This talk is about a chemical problem: how does a small binding domain grip a helical surface where greasy patches sit right beside charges of both signs? The target was kinesin light chain from leotiomyceta, possibly just one domain of it; in cells, this protein helps the kinesin motor carry cargo. An oily side chain here risks landing on a charge, and a charged one needs a partner of opposite sign.

Target, kinesin light chain: METRKKKLGVDHPDTLLSMNNLACTWEEQGKVAEALCLQTECVRRCQHVFKPDHPHFRTILATLEKWEAEHPDVNIALRLENVSLKPGGV

The binder was a nanobody, a single antibody domain that reaches its target mainly through three loops, CDR1 to CDR3.

Starting nanobody, our first reference: QVQLQESGGGLVQAGGSLRLSCAVSGISFSRAKMYWYRQAPGKQRELVAIILSSGTTDYADSAKGRFTISRDNTKNTVYLQMDNLKPEDTAVYYCNAEIYGEDYWGQGTQVTVSS

Structure prediction before any mutation:
């Protein structure tokens, strides 16, 4: 898995679309925290691959924003866990 | 260029109040999640308050009931109202914006609460 990601390039459009599809599958299964984490990373990487108005980027971003709005308590809990357990970047 | 500028810090006696502001430019503020952190000398930086782009808020236990985070999307500004301040609230307070998985930080503003 890790070797495949390095070989295929983490910013390749096909990899990013696969990340979005996996995140959607997790969200449908009720794995909301995992879906939010993966989709956030997907959006972060998309900024380096797609132009801002690209249809795929707009769809991936809209999906993240929808889930954040639907699950505000999960989003908050994820931020608290990541920041409280480890110092943020300086 | 992204800029976060905190203001409103200062010296205040215990029991007093302060209101911090953080003006934000260079990002889509209405889509950003905003945070206040603080760091006392010799301590780890800790999260104080969260406000999501939707306006939903949450607080660290140490801040609940005393601090209020709010945002004004027309002014691209996030606020932290701090009431009933205690000496243990003394710290540098940092504004943090998160958008599209990226974090941006202000320079911090000093809050000093004397007993």
């Amino acid at each position: 898995m890790e070797t495949r990601k390095k070989k295929l390039g983490v910013d390749h459009p096909d990899t990013l679309l696969s990340m979005n599809n996996l995140a959607c599958t997790w969200e449908e299964q009720g794995k909301v925290a995992e879906a939010l984490c993966l989709q956030t990373e997907c959006v972060r990487r998309c900024q380096h691959v797609f132009k801002p108005d690209h249809p795929h980027f707009r769809t991936i971003l809209a999906t993240l924003e929808k889930w954040e709005a639907e699950h505000p308590d999960v989003n908050i809990a994820l931020r608290l866990e990541n920041v409280s357990l480890k110092p943020g970047g300086v | 260029q992204v800029q976060l500028q905190e203001s409103g810090g200062g010296l205040v006696q215990a029991g007093g109040s302060l209101r911090l502001s953080c003006a934000v430019s260079g990002i889509s503020f209405s889509r950003a999640k905003m945070y206040w952190y603080r760091q006392a000398p010799g301590k780890q930086r800790e999260l104080v308050a969260i406000i999501l782009s939707s306006g939903t808020t949450d607080y660290a236990d140490s801040a609940k009931g005393r601090f209020t985070i709010s945002r004004d999307n027309t002014k691209n500004t996030v606020y932290l109202q701090m009431d009933n301040l205690k000496p243990e609230d003394t710290a540098v307070y940092y504004c943090n914006a998160e958008i599209y998985g990226e974090d941006y930080w202000g320079q911090g503003t000093q809050v000093t609460v004397s007993s």

Residues are numbered sequentially along each chain. Every structure and every verdict here came from a prediction model; nothing was measured at the bench.

On the target, Leu61, Ile76, Leu80 and Val83 offered grease, Glu65 and Glu68 negative charge, and Arg44, Arg79 and Lys86 positive charge. In the starting model, the nanobody's CDR1 faced the glutamates, CDR2 lay over Pro72 and Ile76, and CDR3 reached Val43, Arg44, Gln47, Leu61 and Arg79.

## Arg31→Tyr/Tyr100→Leu

Against the target, Arg31→Tyr/Tyr100→Leu made for a much worse predicted binder, so the reference stayed as it was. In CDR1, Arg31 had formed a salt bridge with the target's Glu65. In CDR3, Tyr100 had packed on Val43, Gln47 and Leu61, while its backbone hydrogen-bonded to Gln47. The mutant gave no trustworthy pose, so we couldn't say which substitution did the harm.

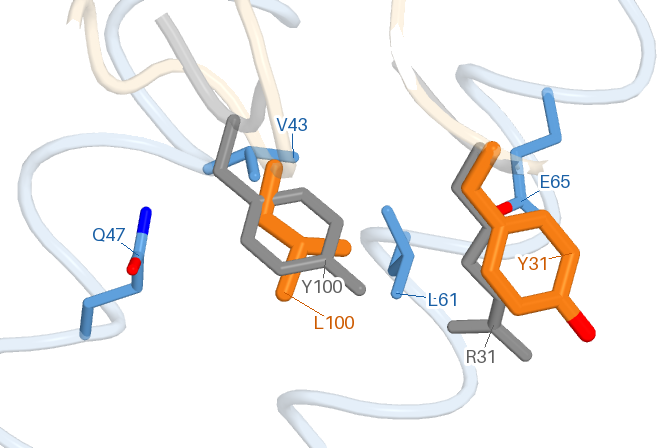
Close-up of Arg31→Tyr/Tyr100→Leu, with the old side chains in gray, the new ones in orange and the target's Val43, Gln47, Leu61 and Glu65 in blue. In every panel, a dashed line is a polar contact in that particular model; some don't hold up in repeat predictions, and the text doesn't count them.

## Lys33→Tyr

With Lys33→Tyr, predicted binding improved over the reference, and this mutant took its place. Lys33, in CDR1, had made a salt bridge with the target's Glu68. Tyr33 instead hydrogen-bonded to Glu68 and Asn75 and packed on Arg79. Nearby, Tyr37 and Asn96 lost their hydrogen bonds to Arg79, and Tyr35 moved from Arg79 to Lys86. Our inference was that an aromatic ring with a polar tip suited this mixed patch better than a lone positive charge.

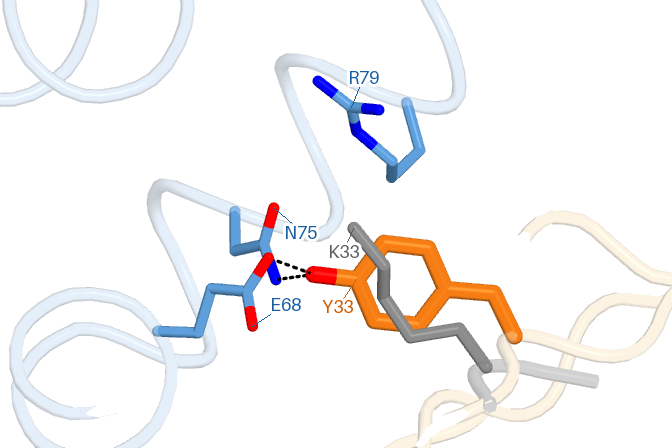
Close-up of Lys33→Tyr beside the target's Glu68, Asn75 and Arg79.

## Tyr35→Phe/Gly101→Thr

In the Tyr35→Phe/Gly101→Thr mutant, predicted recognition of the target was intact, about level with the reference, which we kept. Phe35, in CDR1, packed on the target's Lys86 just as Tyr35 had. In CDR3, Thr101 made only slight contact with Thr40, Glu41 and Arg44, little more than glycine had. Losing the hydroxyl at 35 probably mattered little, though a paired test can't rule out two small effects cancelling.

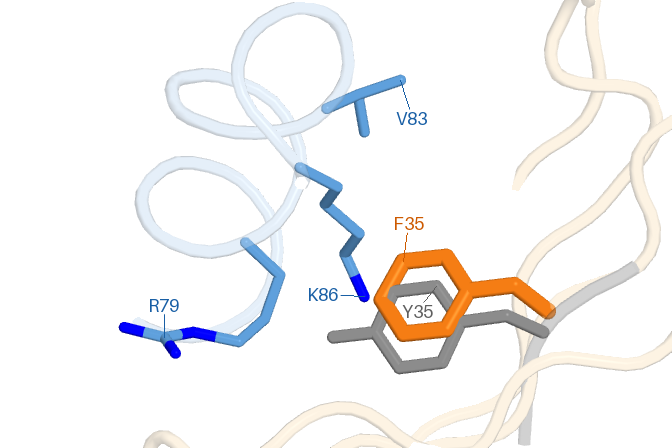
Close-up of the Tyr35→Phe substitution, with the target's Arg79, Val83 and Lys86.

## Glu102→Asp

A quick pass on Glu102→Asp: it seemed neutral for predicted binding, and the reference didn't change. Glu102, in CDR3, had packed on the target's Arg44. Asp102 kept the negative charge on a shorter side chain and only grazed that arginine. The likely reading was that close packing at this spot contributed little.

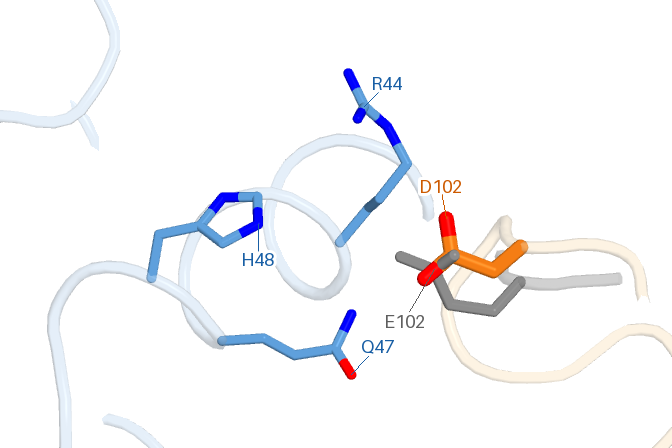
Close-up of Glu102→Asp near the target's Arg44, Gln47 and His48.

## Gly101→Arg

Gly101→Arg weakened predicted binding to the target, and we didn't carry it forward. Gly101, in CDR3, had only brushed Thr40 and Arg44. Arg101 gained plenty on paper: packing on the target's Leu64 and a salt bridge with Glu68. But it also brought its positive charge close to Arg79, and that repulsion may have outweighed the gains.

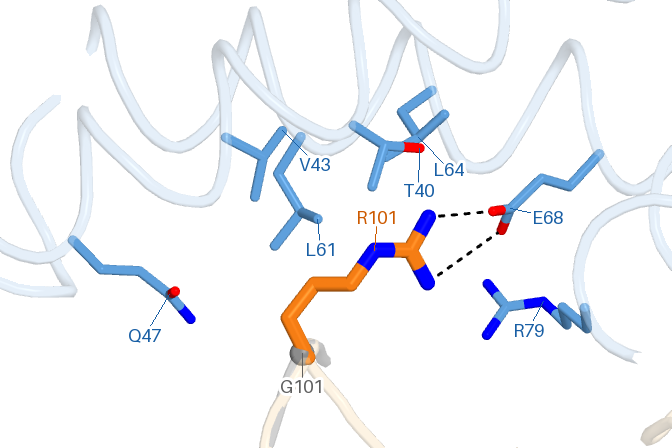
Close-up of Gly101→Arg, the old binder laid onto the new pose, with the target's Thr40, Val43, Gln47, Leu61, Leu64, Glu68 and Arg79.

## Tyr33→Ser/Ile50→Phe

Regarding the target, the Tyr33→Ser/Ile50→Phe mutant was predicted to be a far worse binder than the reference, which stood. Tyr33 had hydrogen-bonded to the target's Glu68 and Asn75 and packed on Arg79; Ile50, in CDR2, had packed on Ile76 and Arg79. One substitution removed a ring and the other added one, but the model couldn't settle on a pose, so the blame stayed shared.

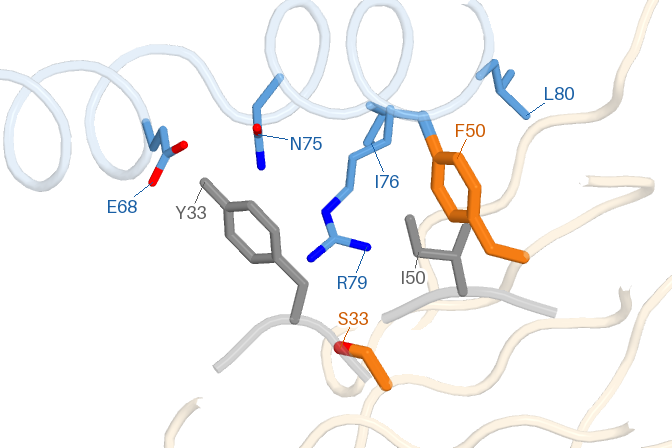
Close-up of Tyr33→Ser/Ile50→Phe, with the target's Glu68, Asn75, Ile76, Arg79 and Leu80.

## Tyr35→Gln

Against the target, Tyr35→Gln made for a worse predicted binder, and the reference held its place. Tyr35 had packed on the target's Lys86; Gln35 only skimmed Arg79 and Lys86. Asn96 also lost its hydrogen bond to Lys86, while Glu102 gained one to His48. Since phenylalanine had been tolerated here alongside Thr101, the likely loss was the aromatic ring.

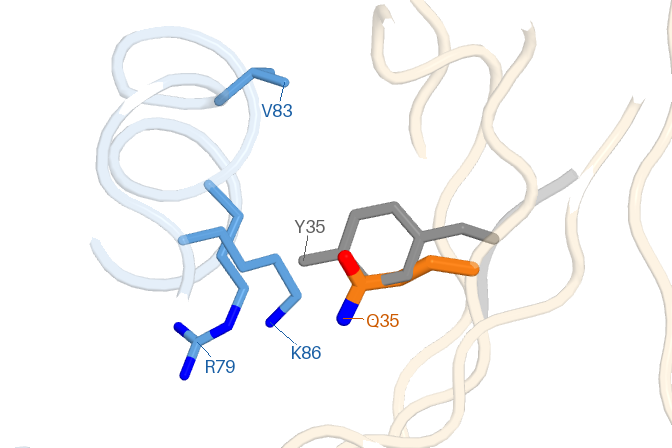
Close-up of Tyr35→Gln, with the target's Arg79, Val83 and Lys86.

## Asp58→Asn/Asp103→Tyr

With Asp58→Asn/Asp103→Tyr, predicted binding improved over the reference, and the double mutant replaced it. In CDR2, Asn58 packed on the target's Ile76 and Leu80 exactly as Asp58 had. In CDR3, Asp103 gave up a salt bridge with Lys86, and Tyr103 only brushed Asn82. The contacts alone didn't explain the gain. One possibility was that a neutral side chain at 58 sat more comfortably on grease than a charged one, but we never separated the two substitutions.

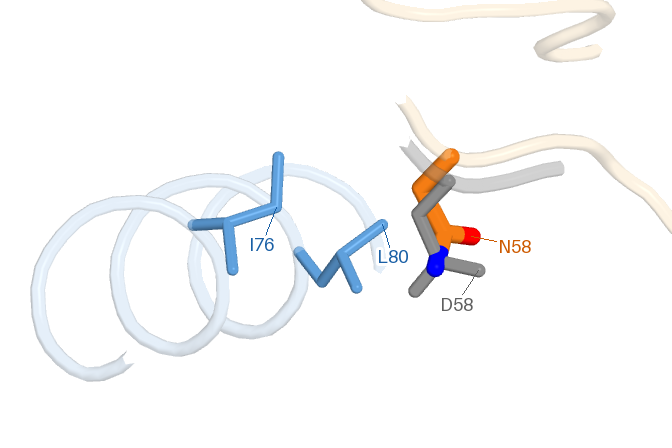
Close-up of the Asp58→Asn substitution over the target's Ile76 and Leu80.

## Thr56→Ser

In the Thr56→Ser mutant, predicted recognition of the target was poorer, so the reference remained. Thr56, in CDR2, had packed on the target's Ile76. Ser56, which lacks threonine's methyl group, made only faint contact with Pro72 and Ile76. Losing that small greasy group was the simplest explanation.

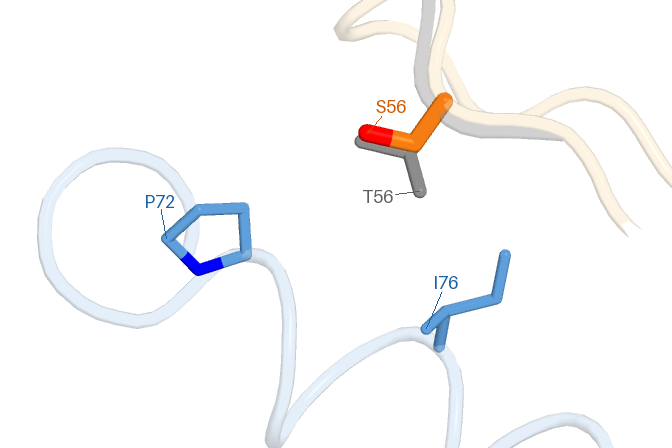
Close-up of Thr56→Ser, with the target's Pro72 and Ile76.

## Tyr33→Lys/Asn58→Asp

A quick pass on Tyr33→Lys/Asn58→Asp: it seemed to hurt predicted binding badly, and we dropped it. This put the starting residues back at both positions. Tyr33 had bonded to the target's Glu68 and Asn75 and packed on Arg79, while Asn58 had covered Ile76 and Leu80. No reliable pose emerged. The starting nanobody had carried both residues and still given a pose, so the contacts couldn't tell us why this mutant fell so far.

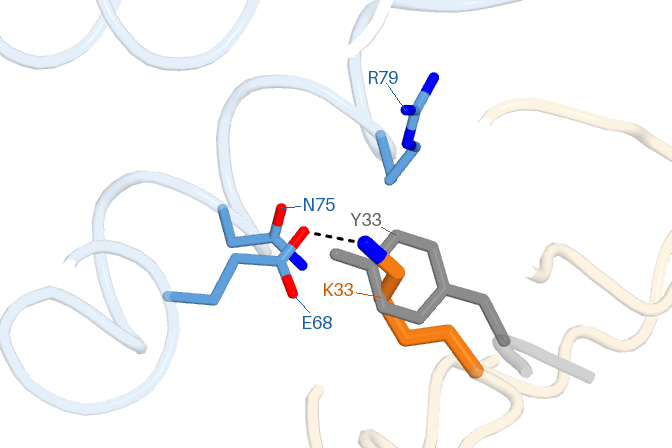
Close-up of the Tyr33→Lys substitution, with the target's Glu68, Asn75 and Arg79.

## Gly101→Glu

Gly101→Glu strengthened predicted binding to the target, and it became the new reference. Where glycine had only brushed the target's Thr40 and Arg44, Glu101 packed on Thr40. Tyr100 now also packed on Arg44, although Glu102 lost its salt bridge with that arginine. A negative side chain probably suited this partly basic corner better than the positive one we had tried there.

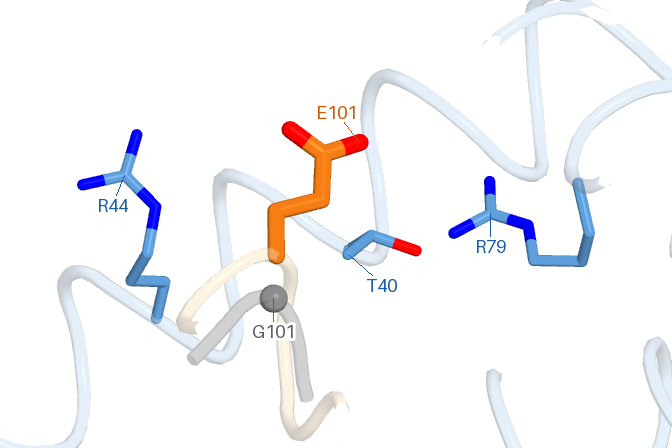
Close-up of Gly101→Glu, with the target's Thr40, Arg44 and Arg79.

## Arg31→Lys/Tyr33→Val

Regarding the target, the Arg31→Lys/Tyr33→Val mutant was predicted to be a far worse binder than the reference, which we retained. Arg31 had paired with the target's Glu65 and packed on Leu61; Tyr33 had packed on Glu68 and Arg79 and hydrogen-bonded to Glu68 and Asn75. Lysine kept the charge at 31, while valine lost both ring and hydroxyl at 33. With no dependable pose, we couldn't divide the damage.

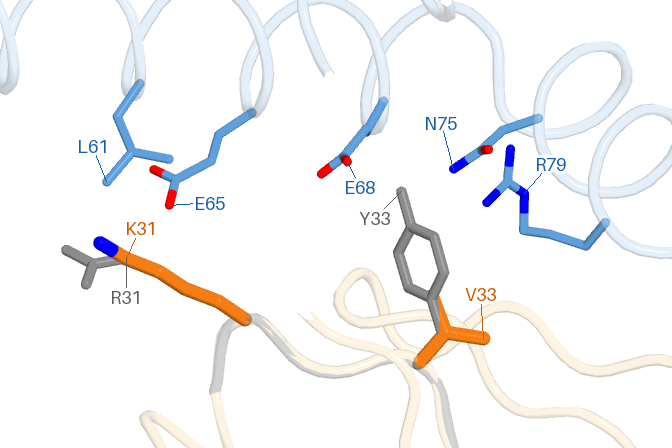
Close-up of Arg31→Lys/Tyr33→Val, laid onto the earlier design's pose, with the target's Leu61, Glu65, Glu68, Asn75 and Arg79.

## Tyr33→Phe

Against the target, Tyr33→Phe made for an essentially unchanged predicted binder, and the reference stayed put. This was the cleanest test of the hydroxyl at 33. Phe33 lost the hydrogen bonds to the target's Glu68 and Asn75 but still packed on Glu68 and Arg79. The ring, we inferred, counted for more than its polar tip.

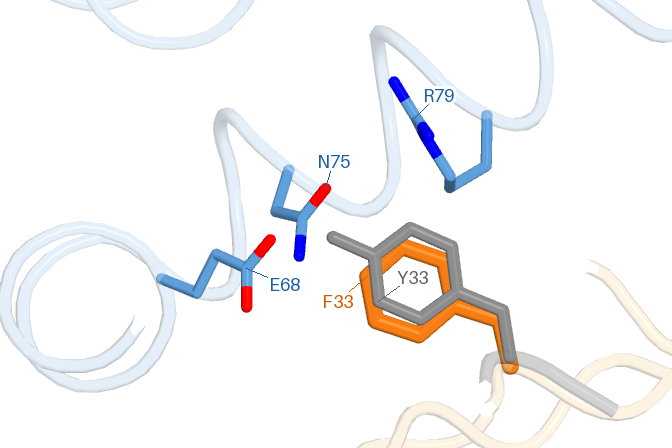
Close-up of Tyr33→Phe, with the target's Glu68, Asn75 and Arg79.

## Glu102→Pro/Tyr103→Pro

With Glu102→Pro/Tyr103→Pro, predicted binding deteriorated sharply versus the reference, which we kept. Neither original side chain had done much: Glu102 grazed the target's Arg44, and Tyr103 grazed Asn82 and Lys86. Yet contacts were lost elsewhere, including Tyr100 on Gln47, Leu52 on Arg79 and Asn58 on Leu80. Proline stiffens a backbone, so the pair may have reshaped CDR3.

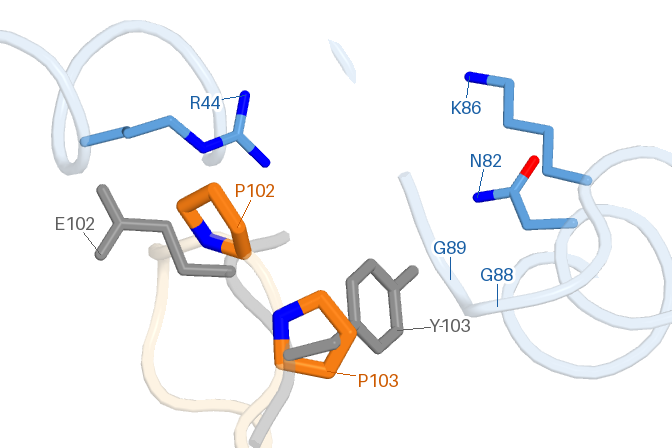
Close-up of Glu102→Pro/Tyr103→Pro, with the target's Arg44, Asn82, Lys86, Gly88 and Gly89.

## Tyr33→Arg/Tyr100→Arg

In the Tyr33→Arg/Tyr100→Arg mutant, predicted recognition of the target was far poorer, and the reference survived. Tyr33 had served Glu68, Asn75 and Arg79; Tyr100 had packed on Val43, Arg44, Gln47 and Leu61. Two rings became two positive charges, close to target arginines at both sites. Repulsion was plausible, but the pose was too uncertain to show it or to separate the pair.

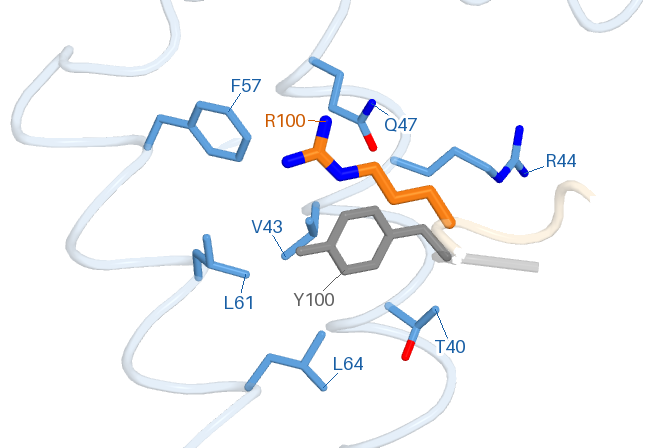
Close-up of the Tyr100→Arg substitution, laid onto the earlier design's pose, with the target's Thr40, Val43, Arg44, Gln47, Phe57, Leu61 and Leu64.

## Tyr100→His

A quick pass on Tyr100→His: it seemed to hurt predicted binding severely, and the reference was untouched. This time position 100 was changed alone. Tyr100 had packed on the target's Val43, Arg44, Gln47 and Leu61; His100 kept only Leu61, and the whole binder shifted. A smaller, more polar ring probably filled this pocket poorly.

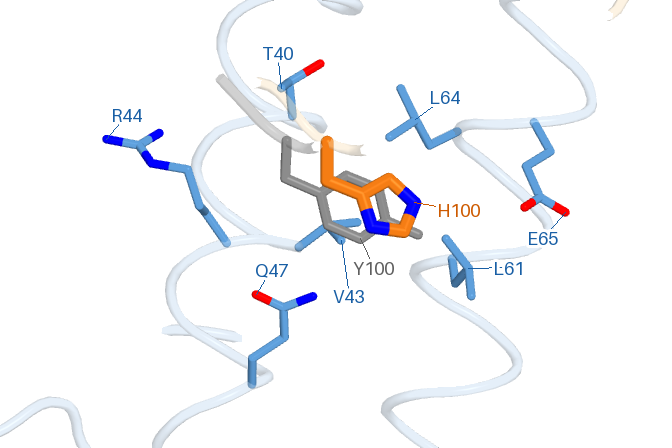
Close-up of Tyr100→His, with the target's Thr40, Val43, Arg44, Gln47, Leu61, Leu64 and Glu65.

## Leu52→Gly

Leu52→Gly greatly weakened predicted binding to the target, and we set it aside. Leu52, in CDR2, had packed on Asn75, Ile76 and Arg79; Gly52 barely met Ile76. Tyr33 and Thr56 picked up new packing on Ile76, but that didn't compensate. Removing a greasy side chain from the middle of the contact was the likely cause.

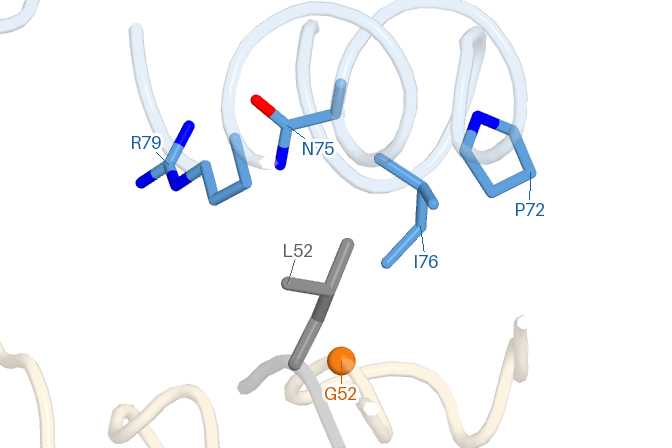
Close-up of Leu52→Gly, with the target's Pro72, Asn75, Ile76 and Arg79.

## Tyr100→Phe

Regarding the target, the Tyr100→Phe mutant was predicted to be as good a binder as the reference, which we left in place. Phe100 kept the packing on Val43, Arg44, Gln47 and Leu61 and added Leu64. The hydroxyl at 100 therefore looked dispensable, unlike the full-sized ring.

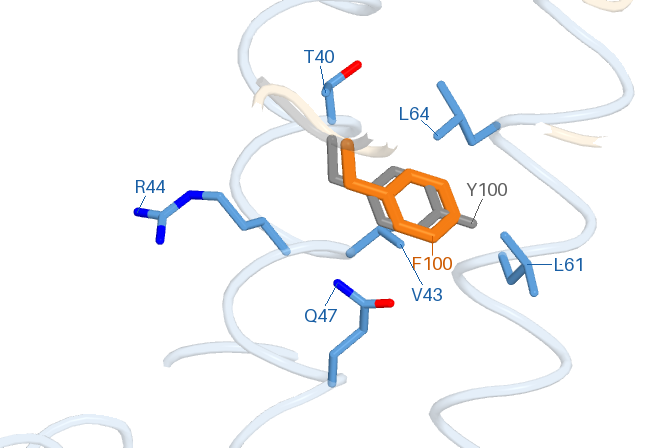
Close-up of Tyr100→Phe, with the target's Thr40, Val43, Arg44, Gln47, Leu61 and Leu64.

## Arg31→His

Against the target, Arg31→His made for a better predicted binder, and it became the reference. Arg31 had packed on the target's Leu61 and formed a salt bridge with Glu65. His31 still packed on Leu61, and it both packed on and hydrogen-bonded to Glu65. A compact ring that could do both jobs perhaps suited this edge better than a long, flexible charge.

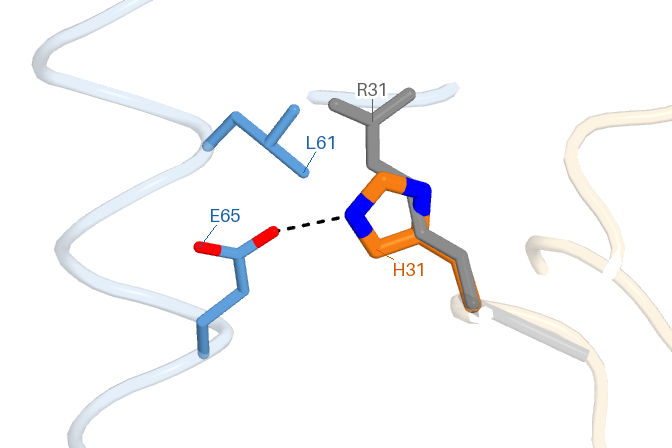
Close-up of Arg31→His, with the target's Leu61 and Glu65.

## Where we ended

That last mutant was the overall best, predicted to bind far better than the starting nanobody. It carried five substitutions: Arg31→His, Lys33→Tyr, Asp58→Asn, Gly101→Glu and Asp103→Tyr.

Final nanobody: QVQLQESGGGLVQAGGSLRLSCAVSGISFSHAYMYWYRQAPGKQRELVAIILSSGTTNYADSAKGRFTISRDNTKNTVYLQMDNLKPEDTAVYYCNAEIYEEYYWGQGTQVTVSS

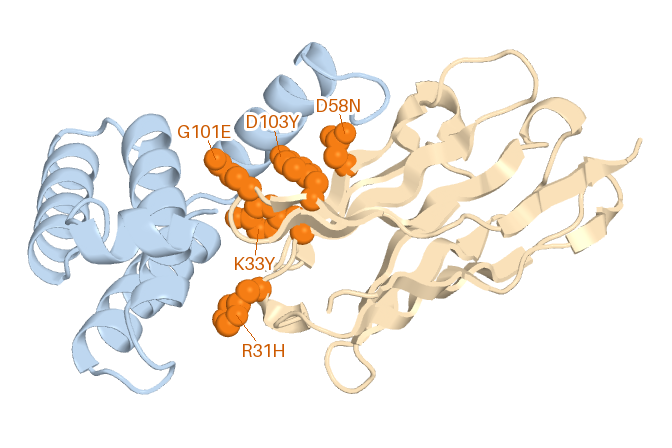
The whole final complex, target in pale blue and binder in pale orange, with the side chains that differ from the start shown as orange spheres.

## What this target wants from a binder

The predictions favored a large aromatic ring at position 100, set among Val43, Arg44, Gln47, Leu61 and Leu64. Tyrosine and phenylalanine served equally well; histidine did not. Position 33 also favored an aromatic ring, over Glu68 and Arg79, with or without the hydroxyl. Serine, valine, lysine and arginine all did badly there in the later backgrounds, but always alongside a second substitution.

In CDR2, the predictions favored greasy contact with Ile76 and its neighbors: leucine rather than glycine at 52, and threonine rather than serine at 56. Isoleucine at 50 fitted the same pattern, though its only replacement was tested in a pair. Asparagine at 58 was part of a winning pair, so its own share is unknown.

At the edges, charge and shape both counted. Position 31 favored histidine beside Leu61 and Glu65. Position 101 favored glutamate and disfavored arginine. Position 35 favored an aromatic ring over glutamine. Position 102 tolerated a shorter acid, but prolines at 102 and 103 together were predicted to be very costly. Glu98, in its salt bridge with Arg79, was never varied, so it is worth keeping until someone tests it.

What to avoid, then, is shrinking the ring at 100, hollowing out CDR2, or adding positive charge near Arg79.